# Reading a nanobody's interface with an ArsR-type protein

The target was the HTH arsR-type domain-containing protein from Candidatus Bathyarchaeota archaeon.

Target sequence, possibly a single domain: MNEDLLIKALASPGRLKILRLLFQEKELNISQVGKKVKLPYKSVNQHLKILKKVGFVEEEKIGRIRIFRVKEENKKCEILRKLFET

Starting nanobody, numbered sequentially rather than by an antibody scheme: QVQLQESGGGLVQTGGSLRLSCKASGRTSSIYRMAWSRQAPGKQREFVASIRWDGGITYYSGSVKGRFTVSRDNAKETVYLQMNDLKPEDSAVYYCAAKLRTYSGWDVDNIDYWGRGTQVTVSS

Structure prediction before any mutation:
């Protein structure tokens, strides 16, 4: 695991909540993420951009709907999954 | 190597209902999402509804939310679109799509298959 990427992903309580939420859910749109973590759209959008950039989250667009999920093919995500299961 | 066959289109009066079906065949084991799109003459194809193959998570465009319902029958490898309270602006060719997800090492390949479409015409 690249420790710098893990630190960046976990450096914000809001970003950590979003990541934990996405490990618990199969997928969520950006509105659902914001509602469940109680953060405004702009903040959620910024956190998701960072999580995408570091390789833990991926985005799928369906029409105008933005859908987010854990990037399951990234083996570093399995380590994070085990962390959140404790 | 997935084939999609839509059925159930036709002519209906404003306020009426139709149910579209889309049967998937071939190598269907990699399908993770099925979707409906539509295209009216002179317009771009637009998203209508989608459903996750596992778990049944659904999404709808704003123009059809509350009137259309997407559902699936995995045993029949079929997805449905129940269209209620139809309006003339719903007139279009409706296309079924299957989204497949394949992996190559760290890379993910997303592959879309499309049906030939079925015409829906809503008369005033």
């Amino acid at each position: 695991m690249n420790e710098d990427l893990l630190i960046k992903a976990l450096a914000s309580p809001g970003r950590l909540k979003i990541l934990r939420l996405l490990f618990q859910e199969k997928e969520l749109n950006i509105s659902q993420v914001g509602k469940k973590v109680k953060l405004p759209y702009k903040s959620v959008n910024q956190h998701l951009k960072i999580l995408k950039k570091v390789g833990f989250v991926e985005e799928e667009k369906i029409g105008r709907i933005r859908i987010f999920r854990v990037k399951e093919e990234n083996k570093k995500c399995e380590i994070l999954r085990k962390l959140f299961e404790t | 190597q997935v084939q999609l066959q839509e059925s159930g289109g036709g002519l209906v009066q404003t306020g009426g209902s139709l149910r579209l079906s889309c049967k998937a065949s071939g190598r269907t084991s990699s399908i993770y999402r099925m979707a409906w799109s539509r295209q009216a003459p002179g317009k771009q194809r637009e998203f209508v509804a989608s459903i996750r193959w596992d778990g049944g998570i659904t999404y709808y465009s704003g123009s059809v939310k509350g009137r259309f319902t997407v559902s699936r029958d995995n045993a029949k490898e079929t997805v449905y679109l129940q269209m209620n309270d139809l309006k003339p602006e719903d007139s279009a060719v409706y296309y079924c799509a299957a989204k497949l997800r394949t992996y190559s090492g760290w890379d993910v390949d997303n592959i879309d298959y499309w049906g030939r479409g079925t015409q829906v015409t809503v008369s005033s």

Nothing was measured at the bench; all structures and changes in binding were computed predictions.

## Aromatic side chains in CDR2 and CDR1

When Y59I was introduced, what we saw was far looser predicted binding. The binder's Tyr59 had hydrogen-bonded to target Glu27 and rested against Glu27, Ile65 and Ile67. With isoleucine, the nanobody could not be placed reliably. A short, branched side chain probably lacked the reach to cover this partly polar, partly greasy patch. The starting design remained the baseline.

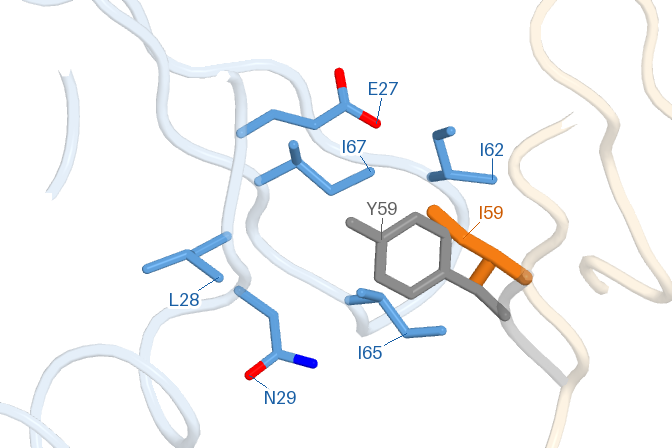
Y59I near target Glu27, Ile65 and Ile67, with the old side chain gray, the new one orange and target residues blue. Only one of the repeated predictions is pictured each time, with dashes for its possible hydrogen bonds; some don't hold up in repeat predictions, and the text doesn't count them.

Where Y32F was made, modelled affinity climbed, and this variant became the baseline. Tyr32 in CDR1 had hydrogen-bonded to target Glu60, whereas Phe32 lay against target Arg69. Removing the hydroxyl may have freed the ring to settle on arginine, a common partner for aromatic faces. Binder Lys99 also came into contact with Glu60.

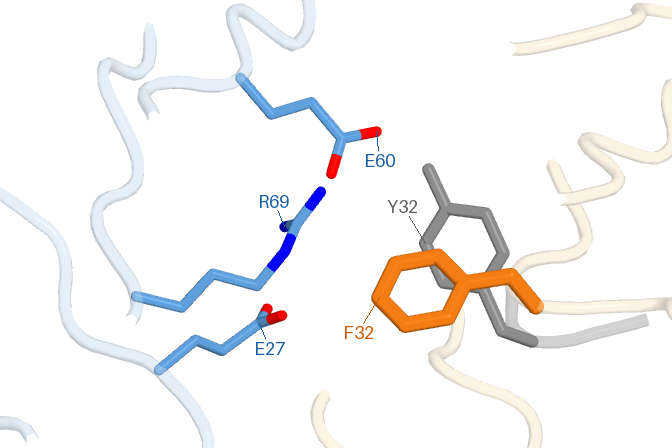
Y32F beside target Glu27, Glu60 and Arg69.

Here F32W, R52A, G55T and I57L were examined together. Predicted binding was greatly diminished, and the variant was dropped. Binder Phe32 had touched target Arg69, while in CDR2, Arg52 had formed a salt bridge with target Glu27, Gly55 had grazed Lys26, and Ile57 had leaned on both of those loop residues. No dependable complex emerged. Losing the bridge was one plausible cause, but no swap could be singled out.

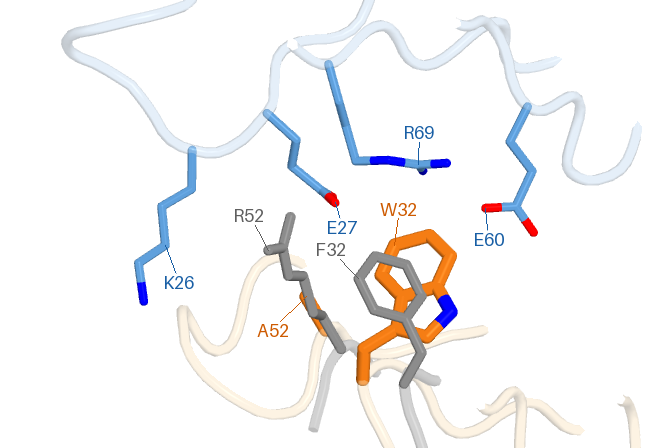
F32W and R52A with target Lys26, Glu27, Glu60 and Arg69.

## CDR2 and the surface facing it

When the binder carried I57G, its computed affinity fell, so Ile57 stayed. Isoleucine had covered target Lys26 and Glu27, while glycine made no lasting contact. Even charged residues have hydrocarbon stems, and the isoleucine probably contributed by lying against them.

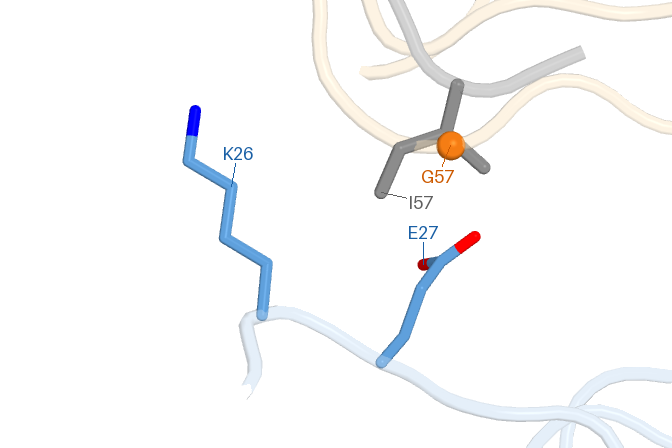
I57G next to target Lys26 and Glu27.

The D54E variant brought no real gain or loss in predicted binding and was not kept. Binder Asp54 had formed a salt bridge with target Lys26, which the longer glutamate only brushed. That bridge apparently added little, as is common when water can readily solvate both partners.

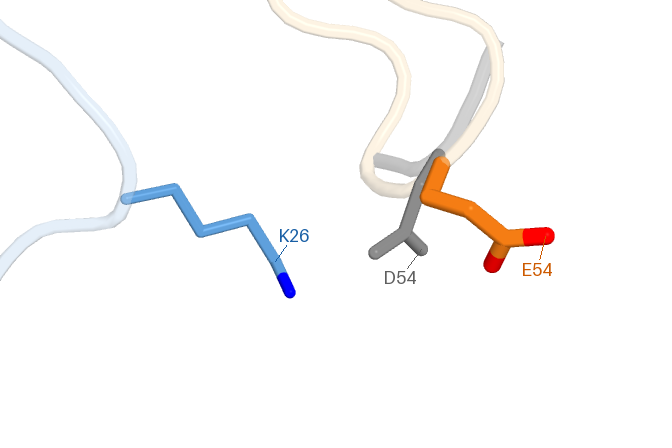
D54E with target Lys26.

On introducing S50P, we saw tighter predicted binding, and the swap joined the baseline. Binder Ser50 had touched target Ile62 alone, whereas Pro50 reached Ile65 as well. Proline's nonpolar ring likely suited the two isoleucines better than a hydroxyl did, and it may also have stiffened the backbone. Other contacts shifted too, with binder Arg33 leaving Ile62 to lie against target Glu60.

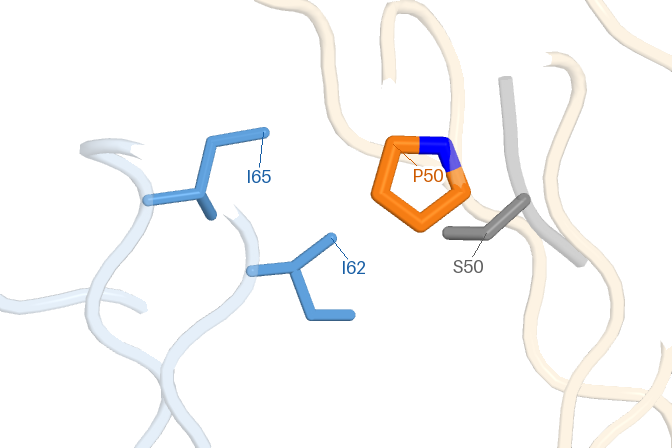
S50P beside target Ile62 and Ile65.

Where P50Q, R52Y, I57W and Y59K were made together, modelled affinity dropped steeply, and the baseline stood. Pro50 had met the target's isoleucine pair, and the other three binder residues had all converged on target Glu27, through a salt bridge, close packing and a hydrogen bond. The variant had no trustworthy bound position. Changing size and polarity across so much of CDR2 probably spoiled the fit, though the blame could not be divided.

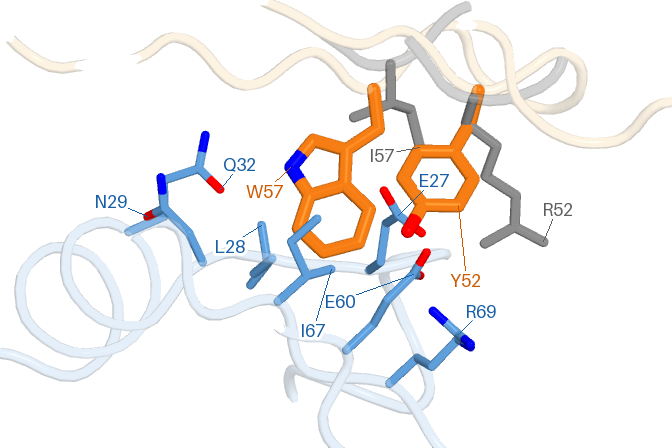
I57W and R52Y laid onto the earlier design's pose, near target Glu27, Asn29, Ile67 and Arg69.

## CDR3 and the CDR2 side of the interface

Here R101K was examined. Predicted binding was essentially unaffected, and the arginine stayed. Binder Arg101 had only skimmed target Glu72, and lysine found no regular partner. Binder Tyr103 also lost its contacts with target Glu58 and Glu73, which suggested that they were worth little in this baseline.

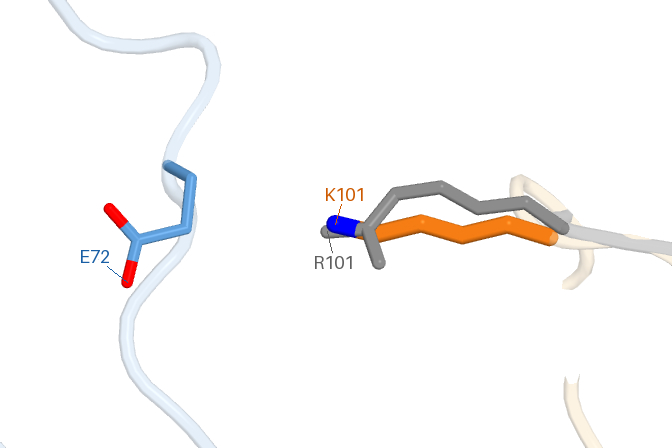
R101K near target Glu72.

With the binder carrying L100G, its expected affinity held steady, and the baseline was unchanged. Neither leucine nor glycine engaged the target consistently, so there was little at the interface to lose. Neighbouring Thr102 gained a contact with target Glu60, without evident benefit.

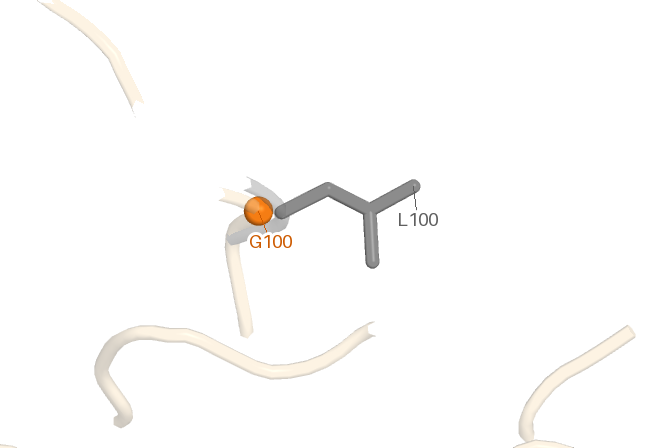
L100G, with no target residue close enough to draw.

The Y59F variant was one to drop, with weaker predicted binding. The binder's ring kept its old neighbours and even added target Leu28 and Gln32, but it could no longer hydrogen-bond to Glu27. Binder Ile57 also came away from target Lys26 and Glu27. The hydroxyl thus seemed to help seat CDR2. The same chemical change had been favorable at position 32, so a hydroxyl's value depended on its surroundings.

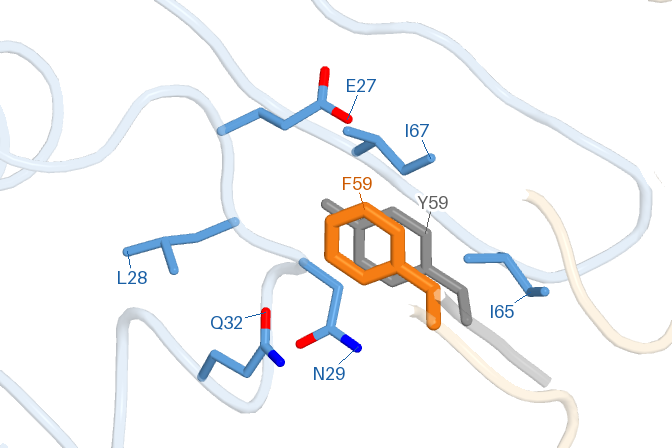
Y59F among target Glu27, Leu28, Asn29, Gln32, Ile65 and Ile67.

When G55T, L100G, Y103N and I111V were introduced together, we saw tighter modelled binding, and all four entered the baseline. Binder Thr55 rested on target Lys26, which gave up its contacts with binder Arg52, Asp54 and Ile57. In CDR3, Asn103 kept the tyrosine's contact with target Glu58 but let go of Glu73, while positions 100 and 111 had no stable target partner before or after.

Nearby, binder Arg101 settled against target Arg69, and binder Thr102 against target Glu60. Smaller side chains may have let CDR3 lie closer to the target's strands. The credit belonged to the group, since only L100G had been tried alone, and it had been neutral.

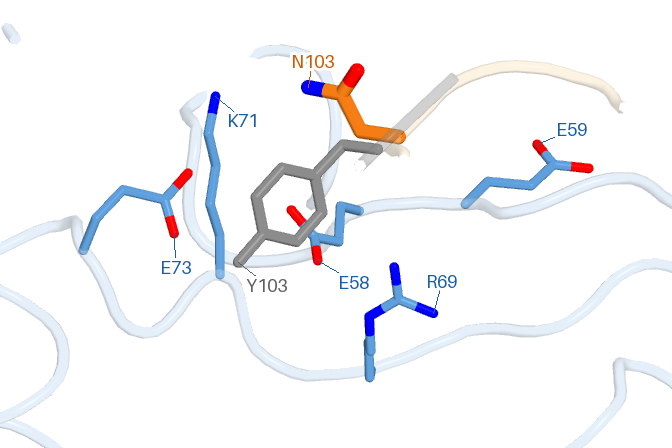
Y103N with target Glu58, Arg69 and Glu73.

## Around target Glu27 and Arg69

Here R52Y was examined alone. Computed binding was sharply diminished, so Arg52 was retained. Its salt bridge with target Glu27 had been its only contact, yet with tyrosine no convincing complex formed. A bulky, neutral ring evidently could not stand in for a flexible, positive side chain. Compared with the earlier Asp54 bridge, this one appeared to matter much more.

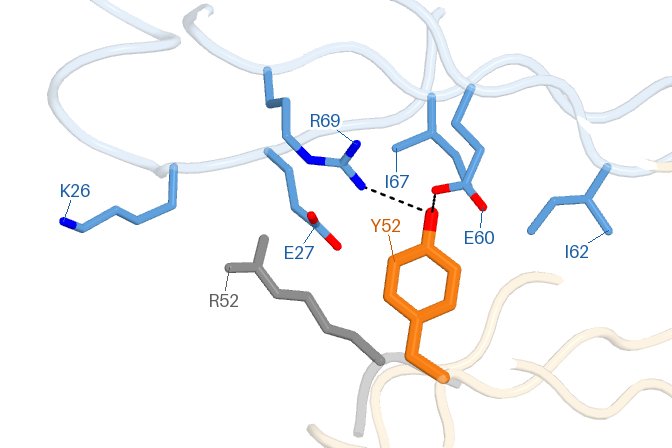
R52Y near target Lys26, Glu27 and Arg69.

When the binder carried M34V, its predicted affinity stayed about level, and the swap was not adopted. Neither residue at this CDR1 position made sustained contact with the target. This side chain usually points into a nanobody's core, which presumably tolerated another hydrophobic residue.

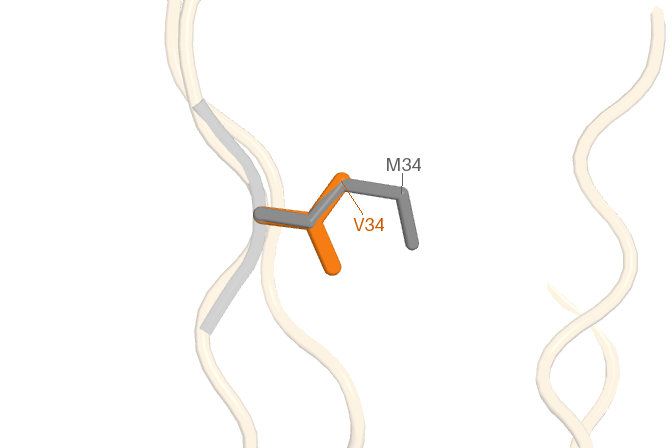
M34V, with no target residue near enough to be shown.

The variant combining F32V, P50S, R101K and N103R was a clear drop, predicted to bind far worse. Binder positions 32, 101 and 103 all lost their hold on the patch formed by target Arg69 and Glu58. Ser50 merely grazed target Ile62, where proline had met both Ile62 and Ile65. Hydrogen bonds from the binder's Thr102 backbone to Arg69 and from its Trp106 to target Glu60 vanished too, suggesting that the disturbance spread along CDR3.

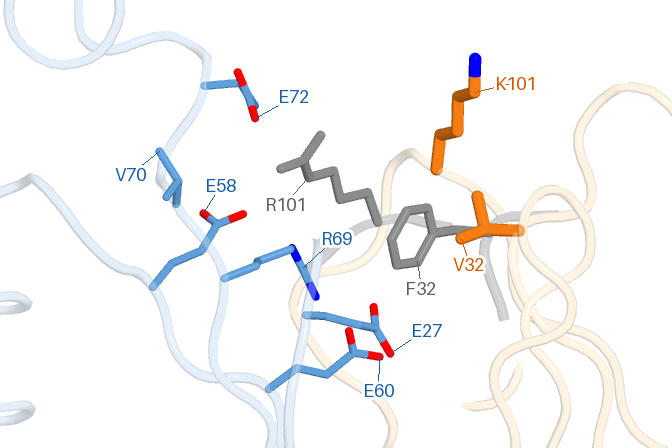
R101K and F32V with target Glu58, Glu60 and Arg69.

When R101K was introduced alone into this baseline, we saw steady predicted binding, and Arg101 again stayed. By now the arginine formed a salt bridge with target Glu58 and lay against Arg69 despite their like charges. Lysine reproduced all of this, so either long, positive side chain seemed adequate. This swap by itself therefore did not explain the preceding loss.

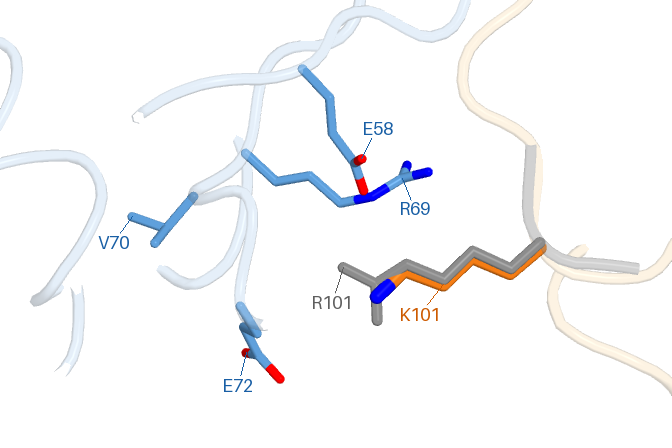
R101K beside target Glu58, Arg69, Val70 and Glu72.

## The target's acidic patch and its neighbours

Where R33Y, Y59K, R101V and T102I were made, expected affinity plunged, and none was carried forward. Binder Arg33 had bridged to target Glu27 and Glu60, and binder Arg101 to Glu58. The binder's Tyr59 had hydrogen-bonded to Glu27, while its Thr102 had touched Glu60 and bonded through the backbone to Arg69. The variant found no reliable placement. Removing two arginines from an acidic surface was a plausible cause, but so was replacing Tyr59.

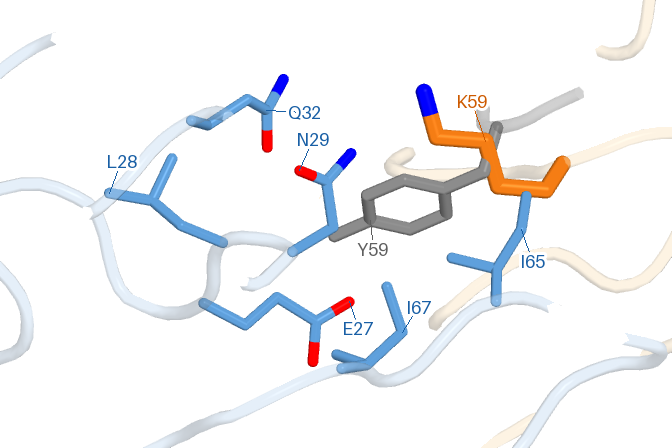
Y59K near target Glu27, Asn29, Ile65 and Ile67.

Here F32R, R33E, T102N and W106R were examined together. Modelled binding was severely diminished, leaving the baseline in place. Binder Trp106 had lain across target Glu60 and Ile62, hydrogen-bonded to Glu60 and paired backbone to backbone with Lys61. With no credible complex to inspect, the reasons could only be inferred. In the old arrangement, binder Arg32 would have faced target Arg69, and binder Glu33 two target glutamates, inviting repulsion at both sites. The packing of Thr102 and Trp106 was at risk as well.

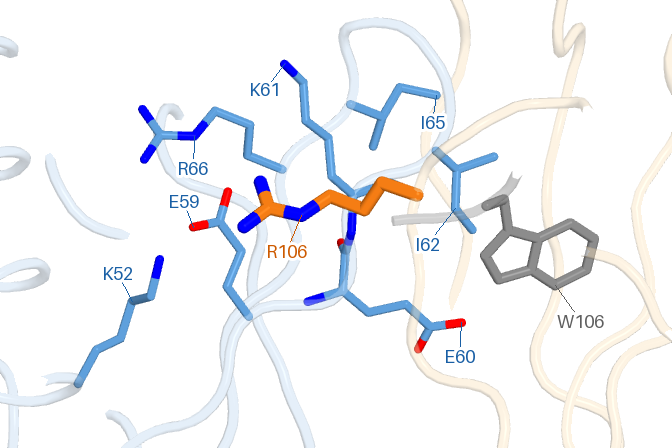
W106R laid onto the earlier design's pose, near target Glu60, Lys61 and Ile62.

With the binder carrying Y59E, its computed affinity fell, and tyrosine was kept. Glu59 still touched target Asn29, Ile65 and Ile67 and made a new hydrogen bond to Asn29, but it lost Glu27 entirely. A carboxylate was probably a poor neighbour for that acidic residue, and the new bond did not appear to compensate.

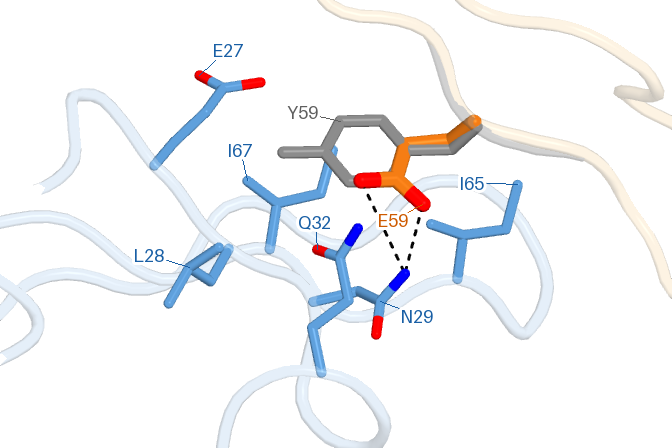
Y59E among target Glu27, Asn29, Ile65 and Ile67.

The F32V variant was discarded, its predicted binding far worse. Binder Val32 lost the ring's contact with target Arg69, and binder Arg101 lost both Arg69 and its salt bridge to Glu58. Phenylalanine thus seemed to support CDR3 as well as making a contact of its own. This swap alone could have accounted for the large loss in the earlier combination that contained it.

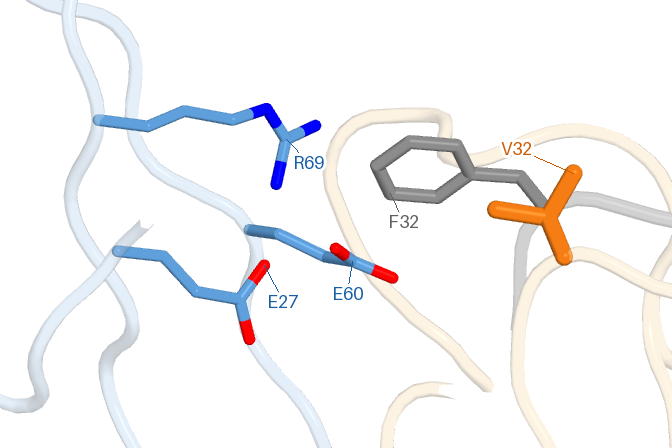
F32V with target Glu27, Glu60 and Arg69.

## The whole interface

The best design carried Y32F, S50P, G55T, L100G, Y103N and I111V. It was predicted to bind far better than the starting nanobody, and its interface was modelled with confidence.

Final sequence: QVQLQESGGGLVQTGGSLRLSCKASGRTSSIFRMAWSRQAPGKQREFVAPIRWDTGITYYSGSVKGRFTVSRDNAKETVYLQMNDLKPEDSAVYYCAAKGRTNSGWDVDNVDYWGRGTQVTVSS

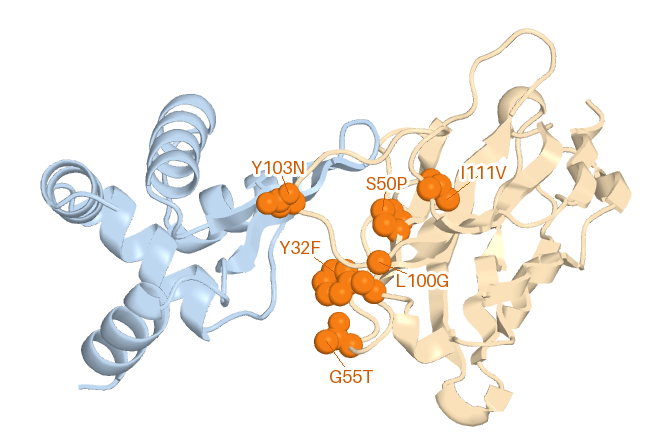
The final complex, with the target pale blue, the binder pale orange and side chains that differ from the start as orange spheres.

The predictions favored a binder that met the target's glutamates with positive charge: Arg52 at Glu27, Arg33 between Glu27 and Glu60, and arginine or lysine at binder position 101 beside Glu58. They also favored two particular rings, Phe32 against target Arg69 and Tyr59 across target Ile65 and Ile67 with its hydroxyl on Glu27. Nonpolar packing from binder Pro50 and Ile57 added support. The binder's Thr55, Thr102, Asn103 and Trp106 also lined the interface, although, like Arg33, they were never varied alone.

Binder positions 34, 54 and 100 tolerated the single swaps tried. The predictions argued against shrinking Phe32 or Ile57, trading Arg52 for a neutral ring, or giving up either the ring or the hydroxyl of Tyr59. Less directly, they also discouraged bringing like charges together at positions 32 and 33, or replacing several established contacts at once.